The target was an HTH deoR-type domain-containing protein, or possibly one domain of it.

Target sequence: MLAQERHRLILLELESKRQVTVVELKSLLQVSLDTVRRDLERLEREDKLQRVHGGAITKSEEISTNQAFFKRKLTQNEKKQELAKYAVELVQEYQAVSLNAGTTNIEVAKHLAARFDKLTVITNSLRIADILTSKPGFTVIIPGGYLNHEEFSLYGRSIEEEIMSFNSDLTFISINAISLEKGLTDFRQGEAGVINAMLKSAKQKIVVADSSKFETVSYLNICGLNQIDAVITDSYMDEELQVLYEQQNISIINASRM

Starting nanobody, numbered sequentially along the chain: QVQLAESGGGLVQAGGSLRLSCAASGRTDGLYLNGWFRQAPGKERDFVAGINRDSGRAYYADSVKGRFTITRDNYKNTLYLQMDSLKPEDTAVYYCKGVLTPPRTVIREPVWGQGTLVTVSS

In silico complex, binder last:
Amino acid sequence: MLAQERHRLILLELESKRQVTVVELKSLLQVSLDTVRRDLERLEREDKLQRVHGGAITKSEEISTNQAFFKRKLTQNEKKQELAKYAVELVQEYQAVSLNAGTTNIEVAKHLAARFDKLTVITNSLRIADILTSKPGFTVIIPGGYLNHEEFSLYGRSIEEEIMSFNSDLTFISINAISLEKGLTDFRQGEAGVINAMLKSAKQKIVVADSSKFETVSYLNICGLNQIDAVITDSYMDEELQVLYEQQNISIINASRM
Amino acid sequence: QVQLAESGGGLVQAGGSLRLSCAASGRTDGLYLNGWFRQAPGKERDFVAGINRDSGRAYYADSVKGRFTITRDNYKNTLYLQMDSLKPEDTAVYYCKGVLTPPRTVIREPVWGQGTLVTVSS
Repeated sequence: MLAQERHRLILLELESKRQVTVVELKSLLQVSLDTVRRDLERLEREDKLQRVHGGAITKSEEISTNQAFFKRKLTQNEKKQELAKYAVELVQEYQAVSLNAGTTNIEVAKHLAARFDKLTVITNSLRIADILTSKPGFTVIIPGGYLNHEEFSLYGRSIEEEIMSFNSDLTFISINAISLEKGLTDFRQGEAGVINAMLKSAKQKIVVADSSKFETVSYLNICGLNQIDAVITDSYMDEELQVLYEQQNISIINASRM
Repeated sequence: QVQLAESGGGLVQAGGSLRLSCAASGRTDGLYLNGWFRQAPGKERDFVAGINRDSGRAYYADSVKGRFTITRDNYKNTLYLQMDSLKPEDTAVYYCKGVLTPPRTVIREPVWGQGTLVTVSS
């Protein structure tokens, strides 16, 4: 396949999906990962896409409102895969689990789908709901509300009330930032209410956050660290920071806890 | 029914040394002794020293770095705090802390000792 044809197929796939990974393109194009990476480098130089870690995202103006979401989905993806493996080890068949919207929880949902036959899943994420359509044995509850177009998520008072009507065994909370001083913070309008409803209605209150999220602050306050039981993260979390979080009675779960 | 008992406190002159010990008794399954705290009169309880559960590396409050050493004896399930070059500002009740994690849950239960008084005179 000529490079010109490969580039055309890459741009068509990106236009359809808004983002692509190098592994997906390797499968589509039937070439080496090195060839895919060189193709993406060339297309980025020609200003036809934006490279991110592990893939590329579109530069189209009409999808620019979603560009931050797709960039986050690819950013730190290996770390998200690592922590998703730890998350599914906490879950058992037939349990009820809530997952708020977030790119980290997309990876958790994929791992839950691969690991279990029967779960109840409550989510405000259209992306997570779509992934779980492949699991007819799962009961998937998608409370209705207002759409956040940029995040592919639902929000509003009605969603919060419906979430509060359930009792879940676990919740996995995807957030933008976590710090000792400010607790959980985020930038997504409407997500604070969903997160707080999921935390209040779960027996085990678990945050899923890669190590890059620690000691960062976004402008929306969500809740203090006293509202959570554990954080699942990757093996790159700073060791002193882990001690400080544990002194606030928060369990830190990473590879060394396996 | 887990209990933590601190020992080794007392009165000491500035510049002196003390060694605190913390022993766990009762049902210790799932217990991890993770740190020392202190509470001076009229103040809140402050972190002094802790041990990372996984690496075993010790971390200290800035006020005690270089003077205090935390160690854990895994064989005896005992936590120690060696306090050297003591200052009057170190006068406080010292508490041992552990965390009890029941099976198949991430919910953690903090466990505190009764405390041991350390008084450093000038």

Binding was never measured, and every structure and outcome described here is a computed prediction.

## Step 1: positions 54 and 59

Asp54→Lys and Tyr59→Arg were made in the binder's CDR2. Asp54 had hydrogen-bonded to target Gln242 and rested against Arg257, while Tyr59 had hydrogen-bonded to target Glu239 and packed against Glu239, Glu240 and Val243. The variant came out behind in the prediction, so the starting sequence remained the working design. It could not be placed reliably on the target. Lys54 may have repelled Arg257, and arginine lacked the ring that had covered Val243.

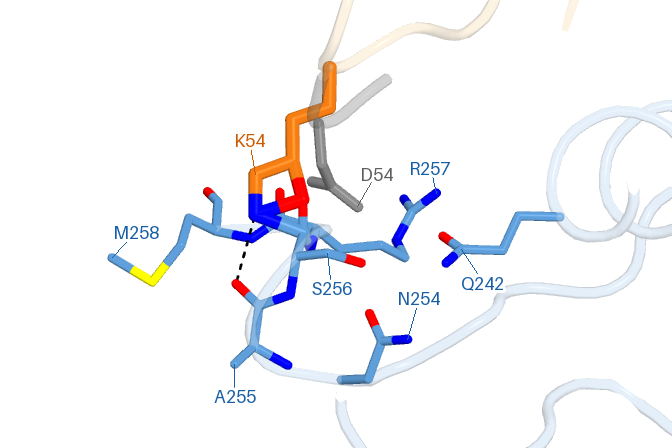
Asp54→Lys near target Gln242 and Arg257, with the old side chain gray, the new one orange and target residues blue. Throughout, dashed lines are the polar contacts of just the one model drawn; only those that persist from model to model count as bonds in the text.

## Step 2: positions 52 and 104

This step paired Asn52→Ser in CDR2 with Arg104→Gly in CDR3. Asn52 had hydrogen-bonded to target Gln242 and the Glu239 backbone and packed against Val243; Arg104 had only grazed target Gln92 and Gln204. The pair was expected to hurt and was dropped. With no dependable pose, the effect of a shorter side chain at 52 could not be separated from that of a more flexible CDR3.

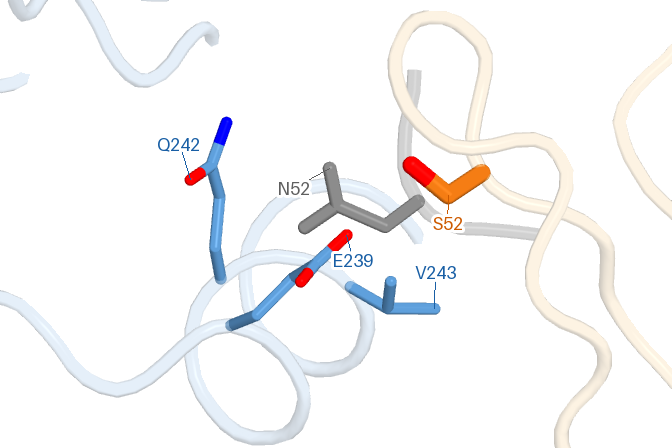
Asn52→Ser beside target Glu239, Gln242 and Val243.

## Step 3: positions 54 and 104

Asp54→Ala removed the side chain that met target Gln242 and Arg257, and Arg104→Gln altered a marginal contact. The prediction put this variant behind the working design and left its placement uncertain. As in step 1, losing an acid beside Arg257 may have contributed.

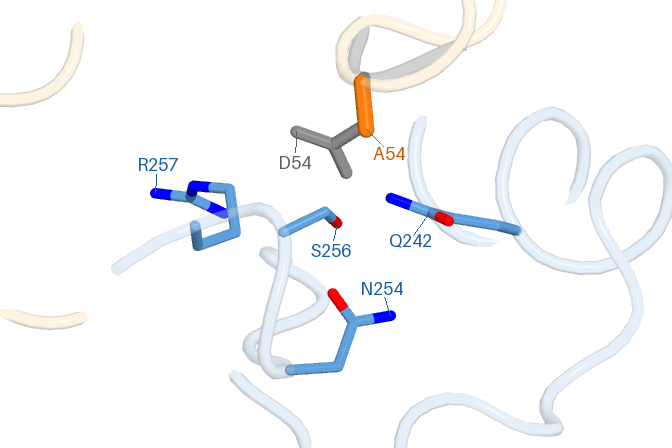
Asp54→Ala near target Gln242 and Arg257, overlaid on the earlier pose.

## Step 4: positions 53 and 106

The replacements were Arg53→Tyr in CDR2 and Val106→Asn in CDR3. Arg53 had sat near the like-charged target Arg257. Val106 had packed against target Leu90, Gln204, Ile206 and Ala230, with a backbone hydrogen bond to Gln204. This variant came out far behind in the prediction. No trustworthy pose emerged, plausibly because a polar amide suited that largely hydrophobic patch poorly.

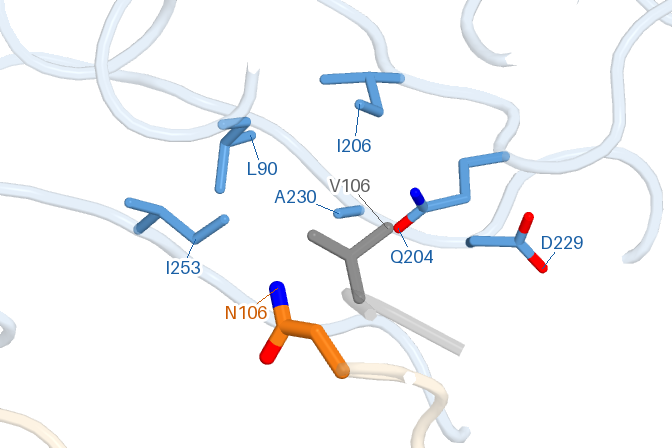
Val106→Asn among target Leu90, Gln204, Ile206 and Ala230, overlaid on the earlier pose.

## Step 5: positions 52 and 110

Asn52→Arg changed a residue lying against target Glu239, Gln242 and Val243, and Pro110→Leu changed a CDR3 residue resting on target Asn249. Together they were expected to hurt badly, and the binder's position was unresolved. Arginine may have been too long for the site, or the loop may have needed proline's rigidity.

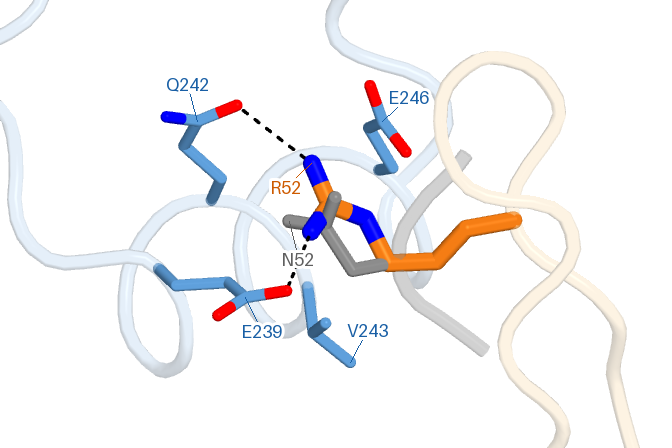
Asn52→Arg beside target Glu239, Gln242, Val243 and Glu246.

## Step 6: positions 59 and 105

Tyr59→Asn took away the ring on target Glu239, Glu240 and Val243, while Thr105→Gly removed a CDR3 side chain hydrogen-bonded to target Gln204. In the prediction, the variant fell far behind, with no credible docking. Both replacements shortened contacting residues, so the interface may have weakened in two places.

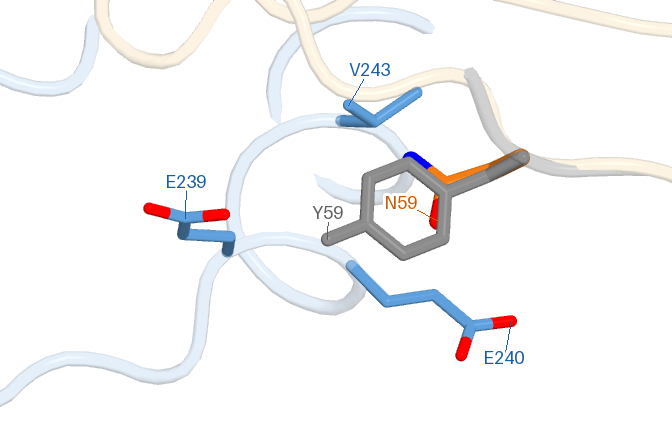
Tyr59→Asn with target Glu239, Glu240 and Val243, overlaid on the earlier pose.

## Step 7: positions 53 and 105

Arg53→Lys was made near target Arg257, and Thr105→Ser at the hydrogen bond to target Gln204. The working design stayed ahead in the prediction. The variant had no reliable pose to explain this, although lysine kept the potentially unfavorable charge and serine lacked threonine's conformation-restricting methyl group.

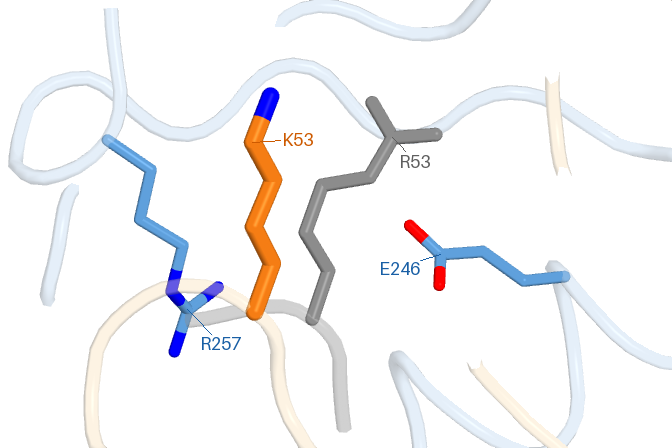
Arg53→Lys with target Glu246 and Arg257.

## Step 8: positions 106 and 108

Val106→Ile enlarged the residue on the target's Leu90 patch. It came with Arg108→Pro in CDR3, where arginine had packed against target Glu246 and Ser251 and hydrogen-bonded to the Ile250 backbone. The combination was expected to hurt considerably. Its placement was uncertain; proline may have distorted the loop, or isoleucine crowded the patch.

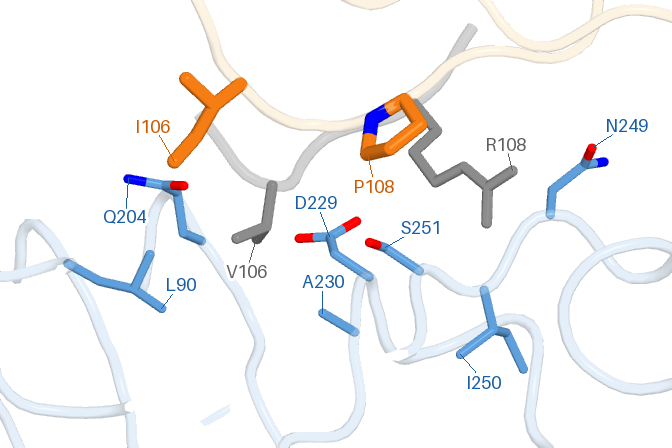
Val106→Ile and Arg108→Pro near target Leu90, Gln204, Ala230 and Ser251, overlaid on the earlier pose.

## Step 9: positions 34, 59 and 110

Asn34→His, in CDR1, joined Tyr59→Asn and Pro110→Leu. Asn34 had formed a backbone hydrogen bond to target Gln247, Tyr59 had covered target Val243, and Pro110 had touched target Asn249. The prediction placed the trio far behind, without a settled pose. Asn59 and Leu110 had each featured in a large loss already, leaving the role of His34 unclear.

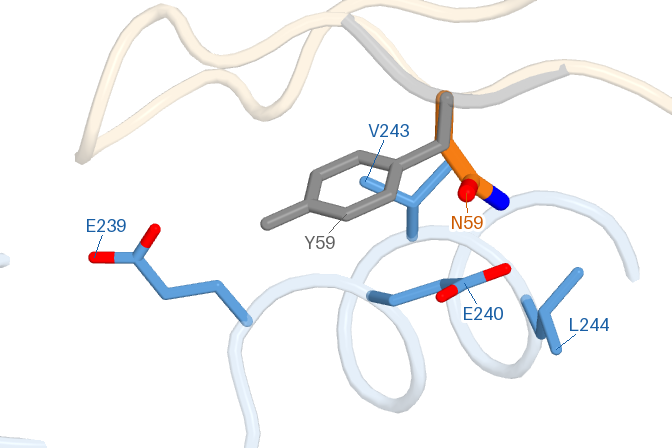
Tyr59→Asn beside target Glu239, Glu240, Val243 and Leu244, overlaid on the earlier pose.

## Step 10: positions 34 and 51

Asn34→Phe altered the residue bonded through its backbone to target Gln247, and Ile51→Phe a CDR2 residue that only brushed target Val243. The variant came out behind in the prediction and could not be positioned with confidence. Two bulky rings may have disturbed the binder's own packing.

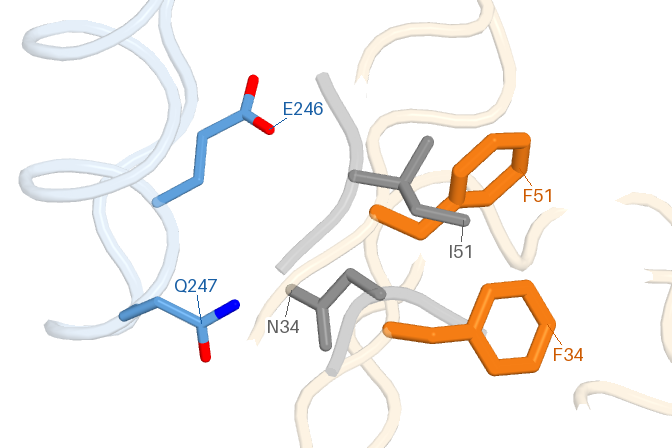
Asn34→Phe and Ile51→Phe with target Glu246 and Gln247, overlaid on the earlier pose.

## Step 11: positions 59 and 106

Tyr59→Arg and Val106→Asn were combined, changing the residues packed on target Val243 and on the target's Leu90 patch. A large loss followed in the prediction. The model found no convincing pose, consistent with both sites favoring hydrophobic surface.

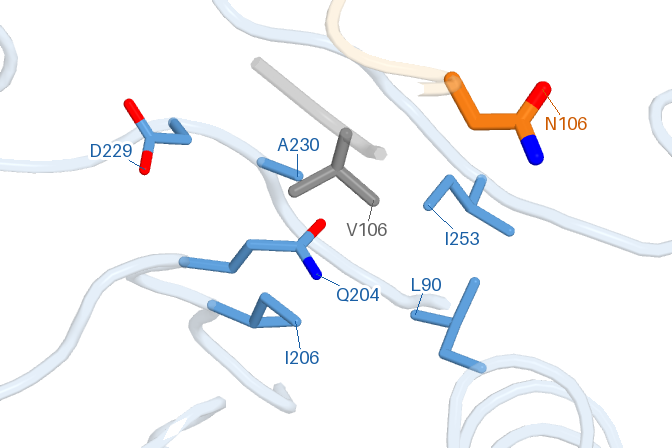
Val106→Asn facing target Leu90, Ile206, Ala230 and Ile253, overlaid on the earlier pose.

## Step 12: positions 59 and 97

Tyr59→Arg, opposite target Glu239, Glu240 and Val243, was paired with Lys97→Arg in CDR3. Lys97 had hydrogen-bonded to target Asn249 and to both the side chain and backbone of Gln247. The pair was expected to hurt greatly, leaving the working design unchanged. The pose was again uncertain. Despite the nearby glutamates, positive charge at 59 apparently did not substitute for the ring, though Arg97 might also have fitted poorly.

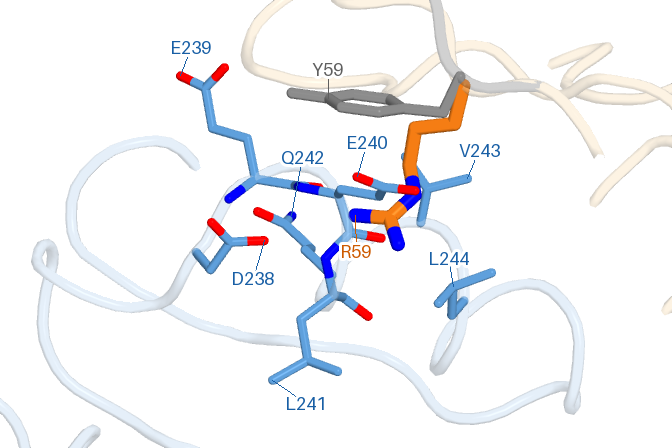
Tyr59→Arg near target Glu239, Glu240 and Val243, overlaid on the earlier pose.

## Step 13: positions 51 and 53

Ile51→Leu changed the light contact with target Val243, and Arg53→Leu removed the positive charge near target Arg257. This variant came out ahead in the prediction and became the working design.

Leu51 still only brushed Val243, whereas Leu53 packed against target Glu246 and formed a backbone hydrogen bond to it. Binder Arg108 lost its contacts with target Glu246 and Ile250 but gained a hydrogen bond to Ser251. Relieved repulsion and new packing at 53 were the likeliest explanation, although neither replacement was tested alone. Tyr53 had also removed the charge in step 4, but Asn106 may have masked any benefit.

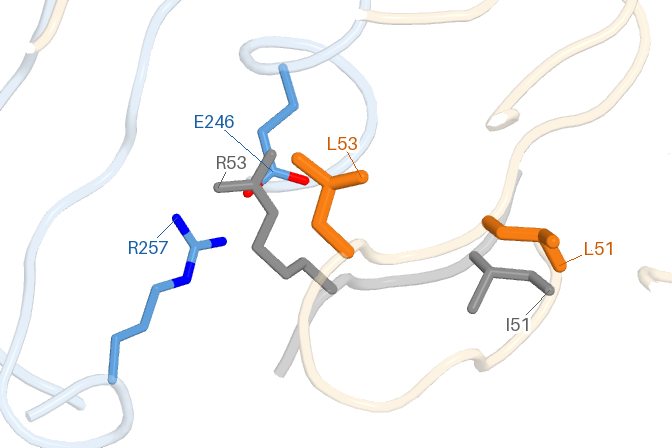
Arg53→Leu and Ile51→Leu with target Glu246 and Arg257.

## Step 14: positions 52 and 57

Asn52→Ser was paired with Arg57→Tyr, also in CDR2. In the working design, Asn52 had hydrogen-bonded to the target Glu239 backbone and packed against Val243, and Arg57 had formed a salt bridge with Glu239. The prediction put the variant far ahead, and both replacements were carried forward.

Ser52 only grazed target Val243 and Glu246. Tyr57 packed against Glu239 and Glu240 and hydrogen-bonded to Glu240, while binder Tyr59 left Glu239 and gained contact with target Leu244. Two rings lying along this helix plausibly outweighed an exposed salt bridge, which competes with water. Ser52 had been part of a loss in step 2, so its own contribution remained uncertain.

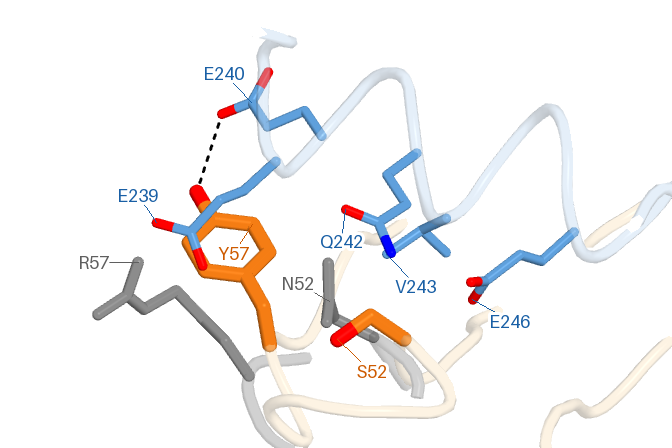
Asn52→Ser and Arg57→Tyr beside target Glu239, Glu240, Val243 and Glu246.

## Step 15: positions 105 and 107

Thr105→Val and Ile107→Leu were made in CDR3. Thr105 had hydrogen-bonded to target Gln204, and Ile107 had packed against target Gln204 and Asp229. The pair was expected to hurt severely and was not kept. No dependable pose remained. Valine lacked the hydroxyl for the hydrogen bond, and leucine's different branching may have unsettled the loop.

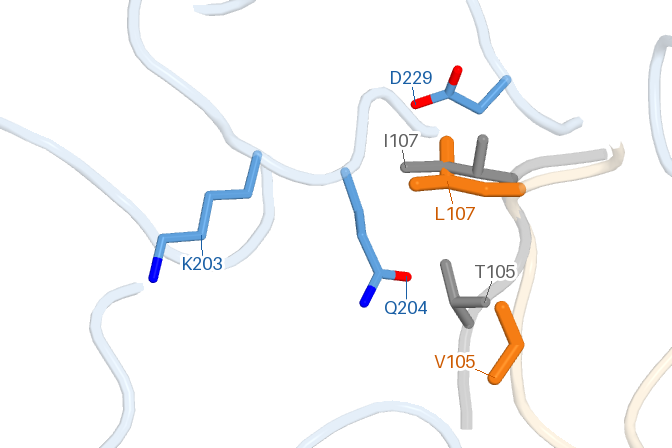
Ile107→Leu and Thr105→Val with target Lys203, Gln204 and Asp229.

## Step 16: positions 32, 101 and 108

The replacements were Tyr32→Lys, Thr101→Ser and Arg108→Leu. Tyr32 and Thr101 had made no consistent target contact. Arg108 had packed against and hydrogen-bonded to target Ser251, close to the like-charged Arg257. The variant came out ahead in the prediction, and all three were retained.

Lys32 and Ser101 likewise made no lasting contact, while Leu108 packed against target Asn249 and Ser251. Removing another positive charge near Arg257 probably helped, though indirect effects of the other two replacements could not be excluded.

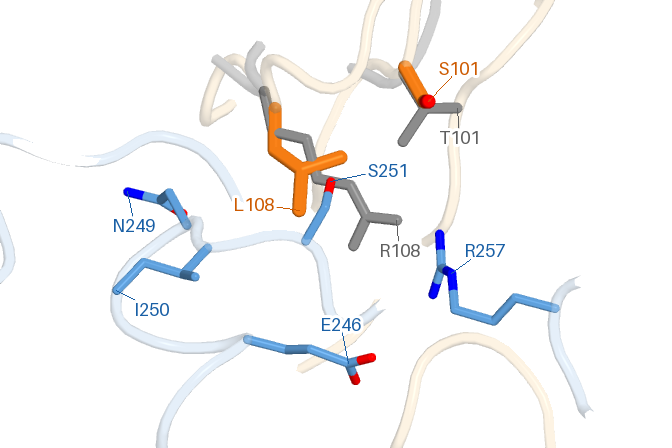
Arg108→Leu and Thr101→Ser with target Asn249, Ser251 and Arg257.

## The resulting design

The best design overall combined steps 13, 14 and 16. It came out far ahead of the start in the prediction, with a confidently modelled interface.

Final sequence: QVQLAESGGGLVQAGGSLRLSCAASGRTDGLKLNGWFRQAPGKERDFVAGLSLDSGYAYYADSVKGRFTITRDNYKNTLYLQMDSLKPEDTAVYYCKGVLSPPRTVILEPVWGQGTLVTVSS

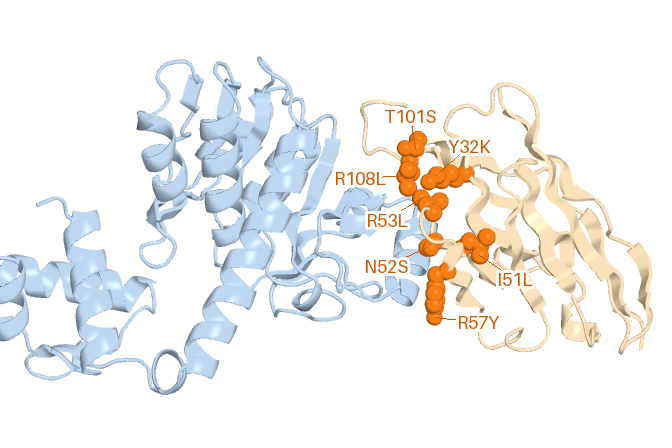
The final complex, with the target pale blue, the binder pale orange and side chains that differ from the start as orange spheres.

## What the predictions favored

Along the target helix bearing Glu239 to Gln247, the predictions favored aromatic and aliphatic packing. Binder Tyr57 and Tyr59 covered target Glu239, Glu240, Val243 and Leu244, and binder Leu53 met target Glu246, with a small serine at 52. Binder Phe37, Phe47 and the Asn34 backbone engaged target Gln247. Near target Arg257, the favored arrangement was an acid at binder position 54 and leucines at 53 and 108.

In CDR3, the predictions favored a compact hydrophobic Val106 against target Leu90, Ile206, Ala230 and Ile253, with backbone hydrogen bonds to target Gln204 and Ser251. Around it, binder Thr105 hydrogen-bonded to target Gln204, binder Ile107 packed against target Asp229, and binder Lys97, Leu108 and Pro110 met target Asn249.

The changes to avoid were positive charge near target Arg257, loss of the ring at binder position 59, a polar residue at 106, proline at 108, and replacement of Thr105 or Pro110. Because every step changed several residues, these preferences were inferred from combinations.